# A nanobody at the strand edge of a barstar family protein

The surface covered by this nanobody centres on a β-strand of a barstar family protein from Bradyrhizobium. It takes in the loops at either end of that strand, an N-terminal helix and part of a second strand.

Target sequence: MTSKAALLATLAAQLGLPDYFGNTWDAFEECIRDLSWLPHGPVFVAHADVPLISDVSNAMTYVAILNDAVCKMSRSADHPLSVAFPPQYRDQVMWLLRADHARRT

Starting nanobody sequence: QVQLVESGGGLVQPGGSLRLSCAASGFTISNRLMGWYRQAPGKQRELVARFHRDLPTLYADSVKGRFTISGDNAKNTVYLQMNSLKPEDTAVYYCNAAIVVSVGMPPGDNYWGQGTQVTVSS

The two are predicted to dock like this:
Amino acid sequence: MTSKAALLATLAAQLGLPDYFGNTWDAFEECIRDLSWLPHGPVFVAHADVPLISDVSNAMTYVAILNDAVCKMSRSADHPLSVAFPPQYRDQVMWLLRADHARRT
Amino acid sequence: QVQLVESGGGLVQPGGSLRLSCAASGFTISNRLMGWYRQAPGKQRELVARFHRDLPTLYADSVKGRFTISGDNAKNTVYLQMNSLKPEDTAVYYCNAAIVVSVGMPPGDNYWGQGTQVTVSS
Repeated sequence: MTSKAALLATLAAQLGLPDYFGNTWDAFEECIRDLSWLPHGPVFVAHADVPLISDVSNAMTYVAILNDAVCKMSRSADHPLSVAFPPQYRDQVMWLLRADHARRT
Repeated sequence: QVQLVESGGGLVQPGGSLRLSCAASGFTISNRLMGWYRQAPGKQRELVARFHRDLPTLYADSVKGRFTISGDNAKNTVYLQMNSLKPEDTAVYYCNAAIVVSVGMPPGDNYWGQGTQVTVSS
């Protein structure tokens, strides 16, 4: 997945987001922290690689949104959220999280 | 077509052991987030354990050190080994395959089994 628009369209389709979903980071962040329209049960966001890696600013934003959503939703009774990246990308994901935090401070 | 079938529940004395099985058909478990949940009367369903190749195995604090989740890809089956059982472990135990939202991989629907009763009583 090499573009923000393509990534968000894929996620919206698979999460069943409404047609007026605006394909913005703010809209995605709101949706992934809610999940109330989905059937009761855990939600797992799986990745074959790290999306948007050629667009580091967007990659940082994406990974940060997922990390914050996991933290909020991990104790959800209705829709516990888990996110995975392949193990060979673990250091890169951690770097993106640290870099996002640094740019926000 | 898609089924999760739990088995291995029953009545056991405190301190005893049981092994639950969850046989999956209609999909392969090897790339799914599989889990065991339980629901006691009057309570909400709670996570007991979850298993995925790419995630650390997670246990509820109340079962750590006593329960072990494992998978057998050849039999397409997930197990929950329950040792040192306590009366508070009494519940219906459910197997789950989590909904998968996938970036660069096939997606997957949420599936629940019908449950198996575990009763720990003297």

Numbering runs sequentially along each chain and follows no antibody scheme. The structures and the effect of every change are computed predictions, not measurements.

In the starting design, CDR3 residues Ile99, Val101 and Val103 form backbone hydrogen bonds along the target segment from Pro42 to Ala48. Side chains from the CDRs and framework gather around target Pro42 and Phe44, while CDR2 also reaches target Ser82, Ala84 and Pro87. This design is the first running best.

## The paired strand and its flanks

The first trial makes the CDR3 change S102T. Computationally, this binder compares unfavorably with the running best. Binder Ser102 hydrogen-bonds to target Gln14 through its backbone, whereas the threonine variant cannot be placed reliably on the target. Threonine keeps the hydroxyl but branches at the β-carbon, which may crowd the main chain here.

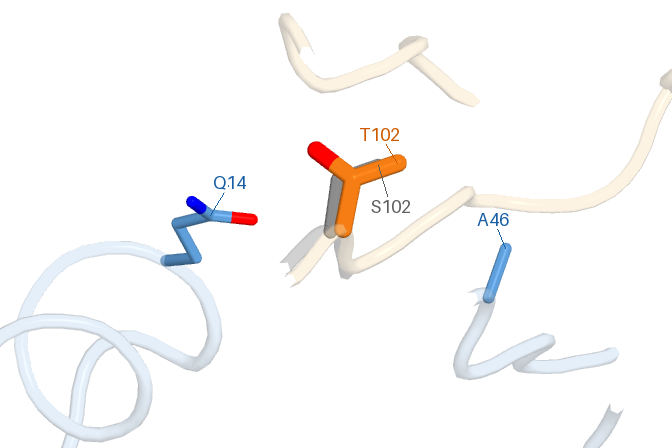
S102T beside target Gln14 and Ala46, with the old side chain in gray, the new one in orange and target residues in blue. Throughout, dashed lines are the polar contacts of just the one model drawn; the description keeps to bonds found in a majority of the models.

Once N96L is introduced at the base of CDR3, the predicted interaction weakens. Binder Asn96 rests against target Pro42, and with leucine no dependable model of the complex emerges. Although a proline ring can suit a hydrophobic partner, the shape or polarity of asparagine may matter more at this site.

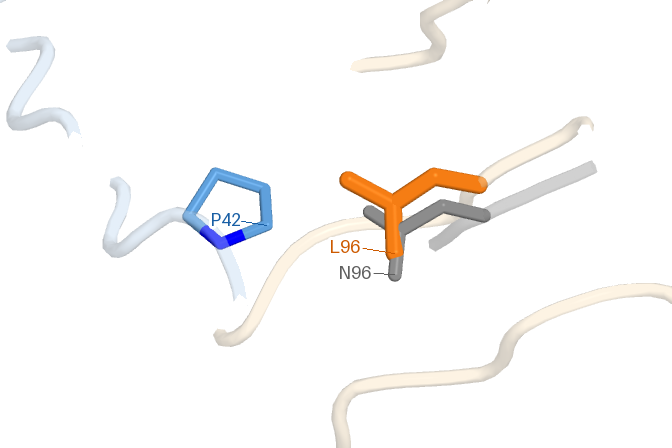
N96L shown with target Pro42.

One would expect the next variant, carrying N96T and V103I, to bind more weakly than the running best. Beforehand, binder Asn96 touches target Pro42, while binder Val103 contacts target Met1, Leu7 and His47 and pairs with the backbone of Ala46 and Ala48. The variant's binding mode is uncertain, and neither change can be blamed separately.

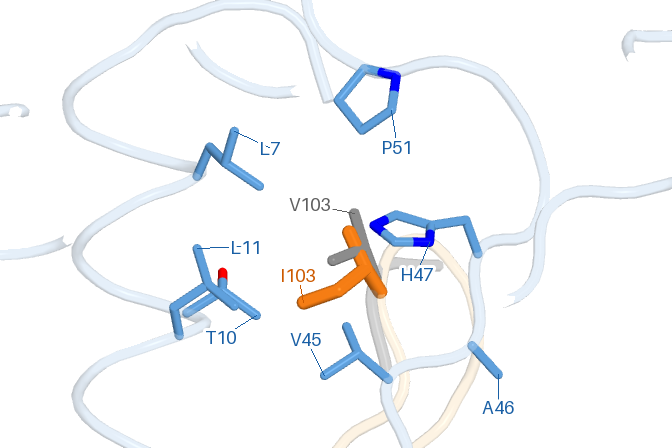
V103I among target Leu7, Thr10, Leu11, Val45, Ala46 and His47.

For H52F, in CDR2, the predicted outcome is a loss of affinity. Binder His52 lies against target Phe44, but the phenylalanine variant has no well-defined position on the target. Both side chains are aromatic, so the smaller size or polar nitrogens of histidine may be what suits the site.

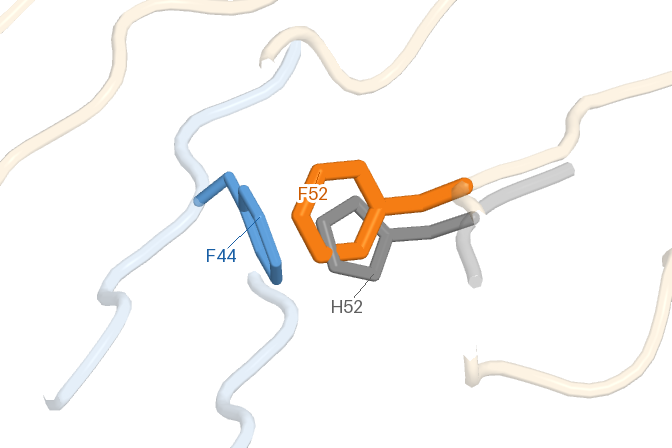
H52F next to target Phe44.

For L55T combined with G104V, the model expects binding to fall. In the binder, CDR2 Leu55 covers target Phe44 and Ala84, and CDR3 Gly104 only grazes target Ala48. The new complex is too uncertain to show contacts. Lost hydrophobic surface and a stiffer CDR3 are both plausible causes.

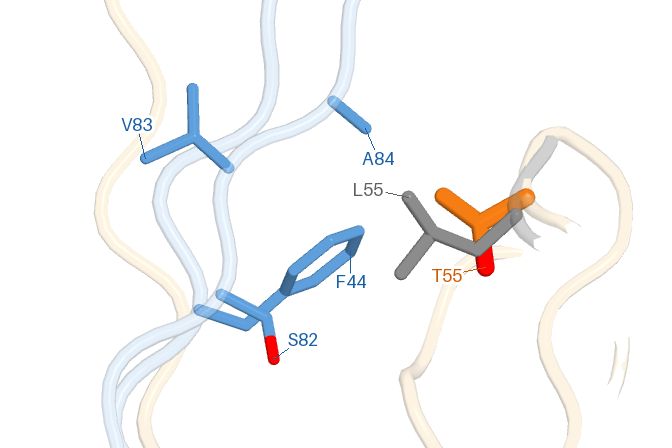
L55T with target Phe44, Ser82, Val83 and Ala84.

Computationally, the binder carrying S102N binds comparably to the running best, and the change is not kept. Asparagine preserves the backbone hydrogen bond to target Gln14. The backbone of binder Met105 gains a bond to that same glutamine while binder Val103 loses its bond to target Ala48, an exchange that may roughly balance.

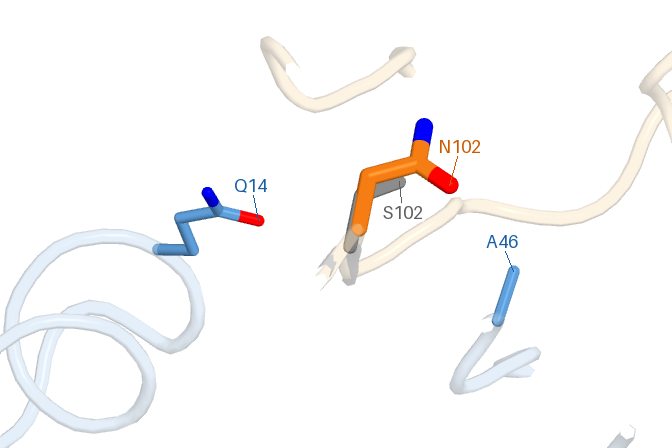
S102N with target Gln14 and Ala46.

Once A98L is introduced into CDR3, the modelled interaction weakens, leaving the starting design as the running best. The methyl group of binder Ala98 sits against target Pro42, and the leucine variant yields no trustworthy arrangement. Binder Tyr37, Asn96 and Trp112 meet the same proline, so room for a larger side chain is probably scarce.

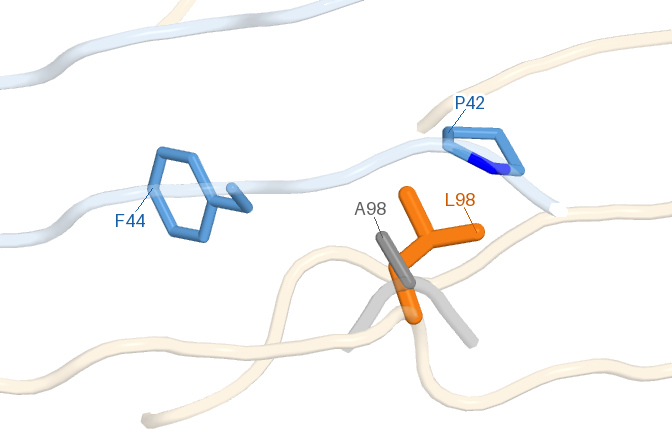
A98L near target Pro42 and Phe44.

## CDR3 between the strand and the helix

One would expect the I99Y variant to bind far more tightly than the running best, which it replaces. Binder Ile99 pairs with the backbone of target Pro42 and Phe44 and contacts Val43. Tyrosine keeps all of this, reaches target Leu38 and hydrogen-bonds to the backbone of target Gln14, although binder Val103 loses touch with target Met1. The longer side chain spans the gap from strand to helix, which plausibly accounts for the gain.

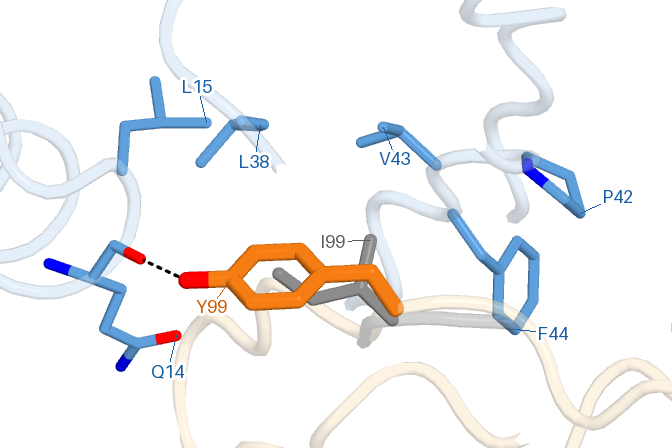
I99Y among target Gln14, Leu15, Leu38, Pro42, Val43 and Phe44.

For M105L together with N110G, both in CDR3, the predicted outcome is a gain of affinity, and both are carried forward. Binder Met105 contacts target Ala46 and His47, and leucine adds Ala48. Binder Asn110 hydrogen-bonds to the backbone of target His40, whereas glycine makes no lasting contact. Binder Val103 also regains target Met1. Glycine might relax the loop enough to repay the lost bond, but this trial alone cannot apportion the credit.

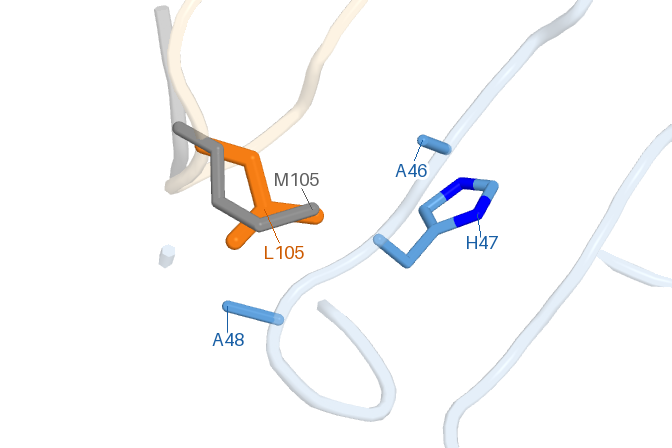
M105L beside target Ala46, His47 and Ala48.

For S102G, the model expects binding to rise, and the variant becomes the running best. The backbone hydrogen bond to target Gln14 survives, since it needs no side chain. Binder Val100 and Val103 lose their contacts with target Phe44 and Met1, respectively, so the contacts do not explain the gain. Glycine may let the main chain follow the target with less strain.

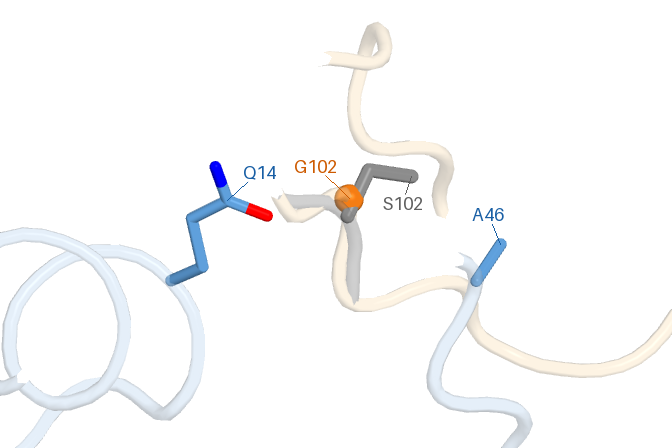
S102G with target Gln14 and Ala46.

Computationally, the binder carrying G102I binds far less favorably than the running best. The backbone bond to target Gln14 persists, binder Val101 and Leu105 gain contacts with that glutamine, and binder Val100 again meets target Phe44. However, binder Val103 loses its backbone bond to target Ala48, and binder Leu105 leaves target Ala46 and His47. A bulky β-branched residue appears to displace the loop tip, in keeping with the earlier result for threonine.

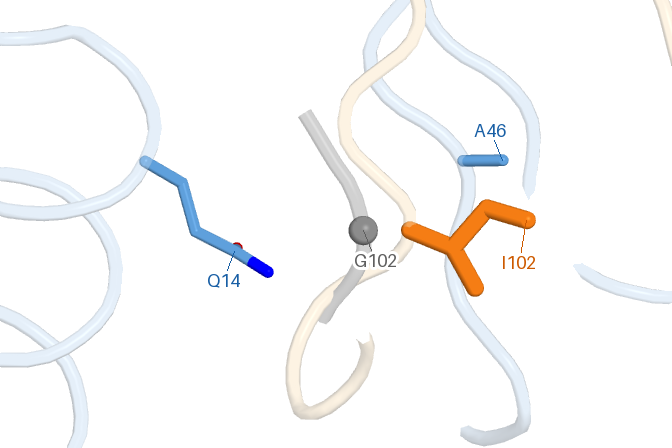
G102I with target Gln14 and Ala46.

## The CDR3 tip and the CDR2 patch

Once G104S is introduced, the predicted interaction weakens. Glycine and serine alike only brush target Met1 and Ala48, so the contacts offer no explanation. The tip of CDR3 may need a backbone turn that glycine adopts more easily.

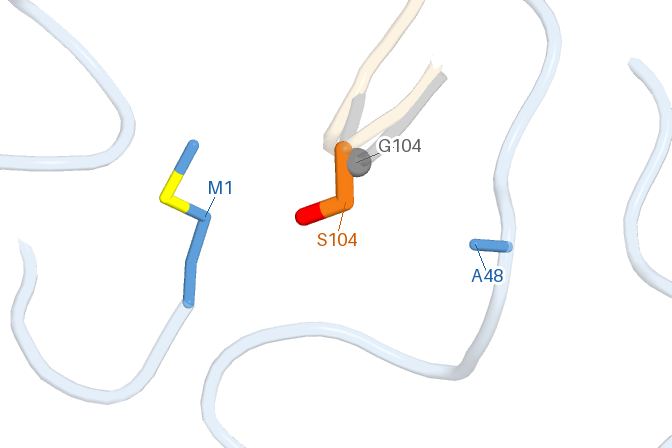
G104S near target Met1 and Ala48.

One would expect the R50K variant to bind about as tightly as the running best, which keeps its arginine. Either side chain at this CDR2 position hydrogen-bonds to target Ser82. A long, positively charged donor seems sufficient, with no evident need for the guanidinium group.

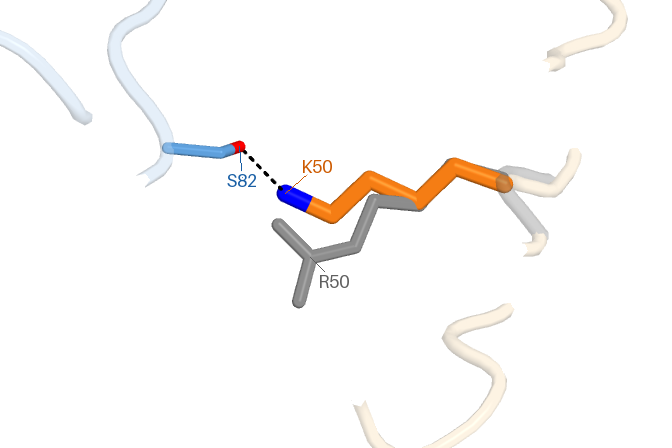
R50K beside target Ser82.

For G102Q, the predicted outcome is a loss of affinity. The backbone bond to target Gln14 remains, and the neighbouring binder residues gain the same contacts as with isoleucine. Binder Val103 again loses its bond to target Ala48, while binder Tyr99 and Leu105 part from target Val43 and Ala46, respectively. The penalty is smaller than with isoleucine, perhaps because glutamine carries less bulk near the main chain.

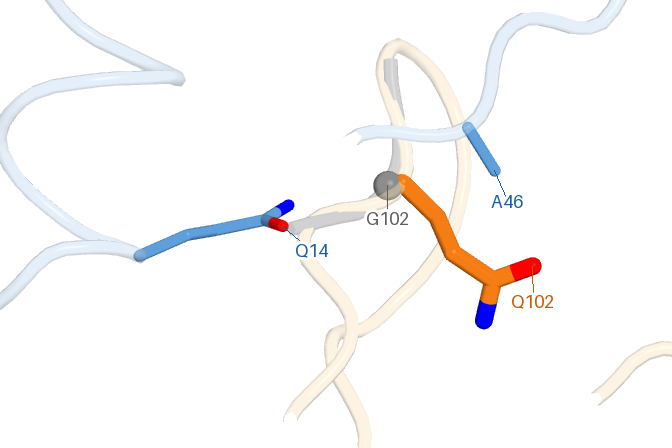
G102Q with target Gln14 and Ala46.

For L55F, in CDR2, the model expects binding to fall. In the running best, binder Leu55 contacts target Ala84, and phenylalanine touches both Ala84 and Phe44. The added contact does not account for the decline, although a rigid ring may fit this patch less comfortably than leucine.

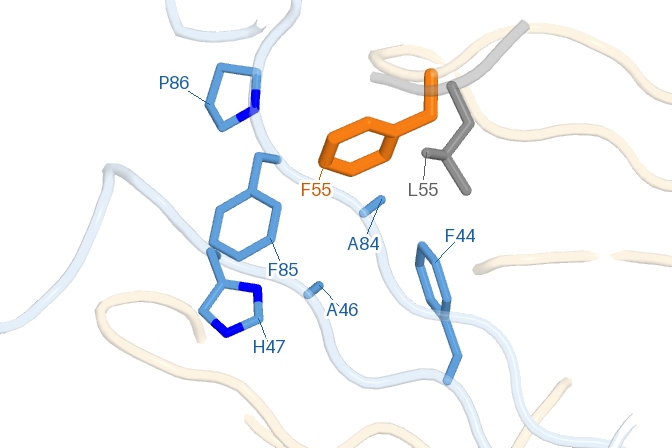
L55F, with the old binder laid onto the new pose, near target Phe44, Ala46, His47, Ala84, Phe85 and Pro86.

## Side chains along the paired strand

Computationally, the binder carrying A98F and V101Y binds far less favorably than the running best. Binder residue 98 still meets target Pro42. Tyrosine at 101 keeps valine's backbone pairing and its contacts with target Leu15 and Val45, adding Gln14, Val43 and Phe44. Yet binder Tyr37 and Asn96 lose target Pro42, and binder Tyr99 loses its hydrogen bond to target Gln14. The rings seem to push established neighbours aside, although their separate effects are unknown.

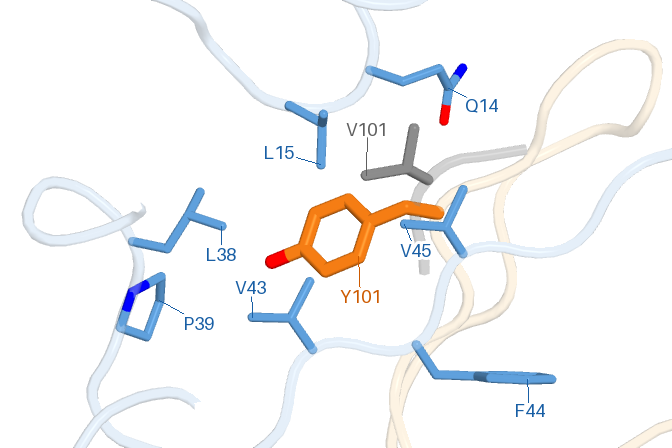
V101Y among target Gln14, Leu15, Leu38, Val43, Phe44 and Val45.

Once Y99R is introduced, the predicted interaction persists at about the same strength, and tyrosine stays in the running best. Arginine retains the backbone pairing and the contact with target Leu38, but lacks the contact with target Val43 and the hydrogen bond to target Gln14. That bond therefore looks dispensable. Reaching Leu38, which tyrosine and arginine do and isoleucine does not, may matter more.

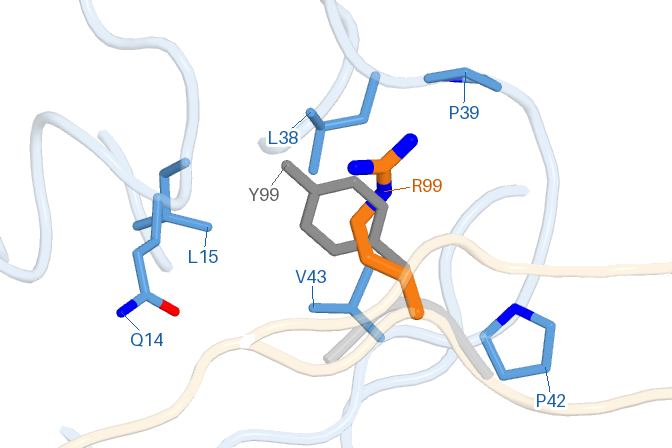
Y99R among target Gln14, Leu15, Leu38, Pro39, Pro42 and Val43.

One would expect the variant with V103L and L105I to bind about as tightly as the running best, and neither change is kept. Leucine at 103 preserves valine's backbone pairing and its contact with target His47, and extends to target Leu7, Thr10 and Leu11 in the helix. Isoleucine at 105 covers target Ala46, His47 and Ala48, as leucine does. The wider hydrophobic contact brings no net predicted benefit in this combination.

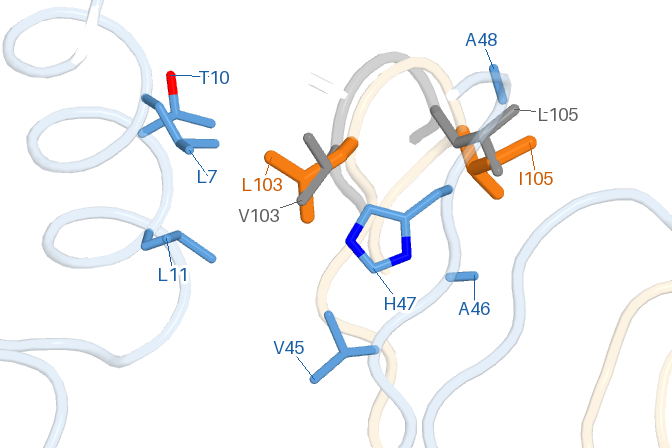
V103L and L105I with target Leu7, Thr10, Leu11 and Val45 to Ala48.

For the reversion L105M, the predicted outcome is essentially no change in affinity, so leucine remains. Both side chains lie across target Ala46, His47 and Ala48. Their equivalence suggests that N110G drives the gain from the earlier pair, although this comparison is made with binder Gly102 already in place.

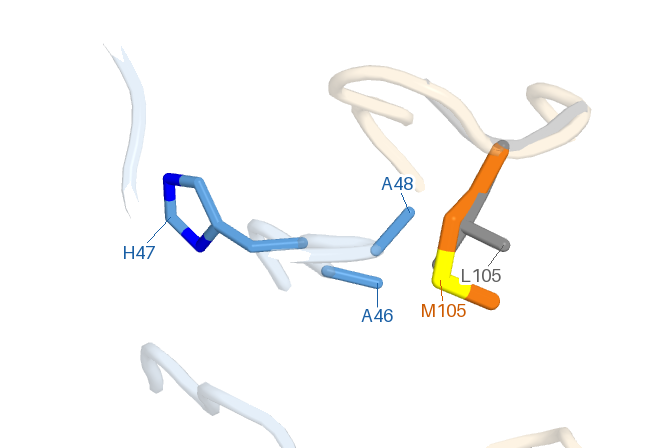
L105M beside target Ala46, His47 and Ala48.

## The interface as a whole

The best design overall carries I99Y, S102G, M105L and N110G. Its interface is confidently modelled, and it is predicted to bind far better than the starting design.

Final nanobody sequence: QVQLVESGGGLVQPGGSLRLSCAASGFTISNRLMGWYRQAPGKQRELVARFHRDLPTLYADSVKGRFTISGDNAKNTVYLQMNSLKPEDTAVYYCNAAYVVGVGLPPGDGYWGQGTQVTVSS

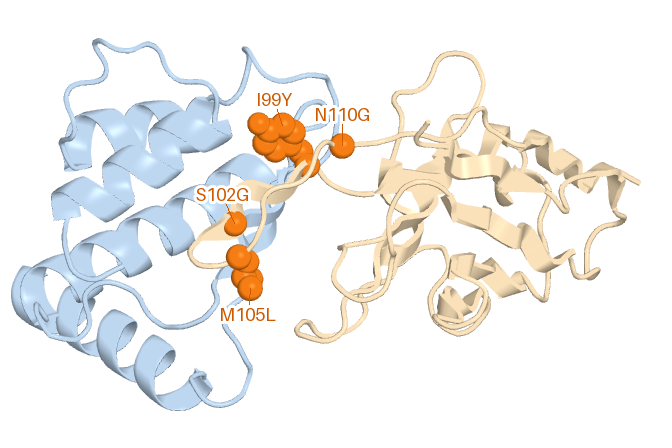
The whole final complex, with the target in pale blue, the binder in pale orange and side chains that differ from the start as orange spheres.

The predictions favor a binder whose CDR3 positions 99, 101 and 103 pair with the target backbone between Pro42 and Ala48. Position 99 does best with a long side chain that reaches target Leu38, either tyrosine or arginine. Valine at 101 fits against target Leu15 and Val45, while 103 and 105 accept several medium-sized hydrophobic residues. Glycine is favored at binder positions 102 and 104, and probably at 110, apparently for the freedom it gives the backbone.

Around this core, the favored binder encloses target Pro42 with Tyr37, Asn96, a small Ala98 and Trp112. It sets Leu33 and His52 against target Phe44, Leu55 against target Ala84, and arginine or lysine at position 50 near target Ser82. The predictions disfavor β-branched or long side chains at binder position 102, leucine at 96, added bulk at 98, and phenylalanine at 52 or 55. Extra contacts alone do not raise predicted affinity, particularly when they come at the expense of the strand pairing or the cluster around target Pro42.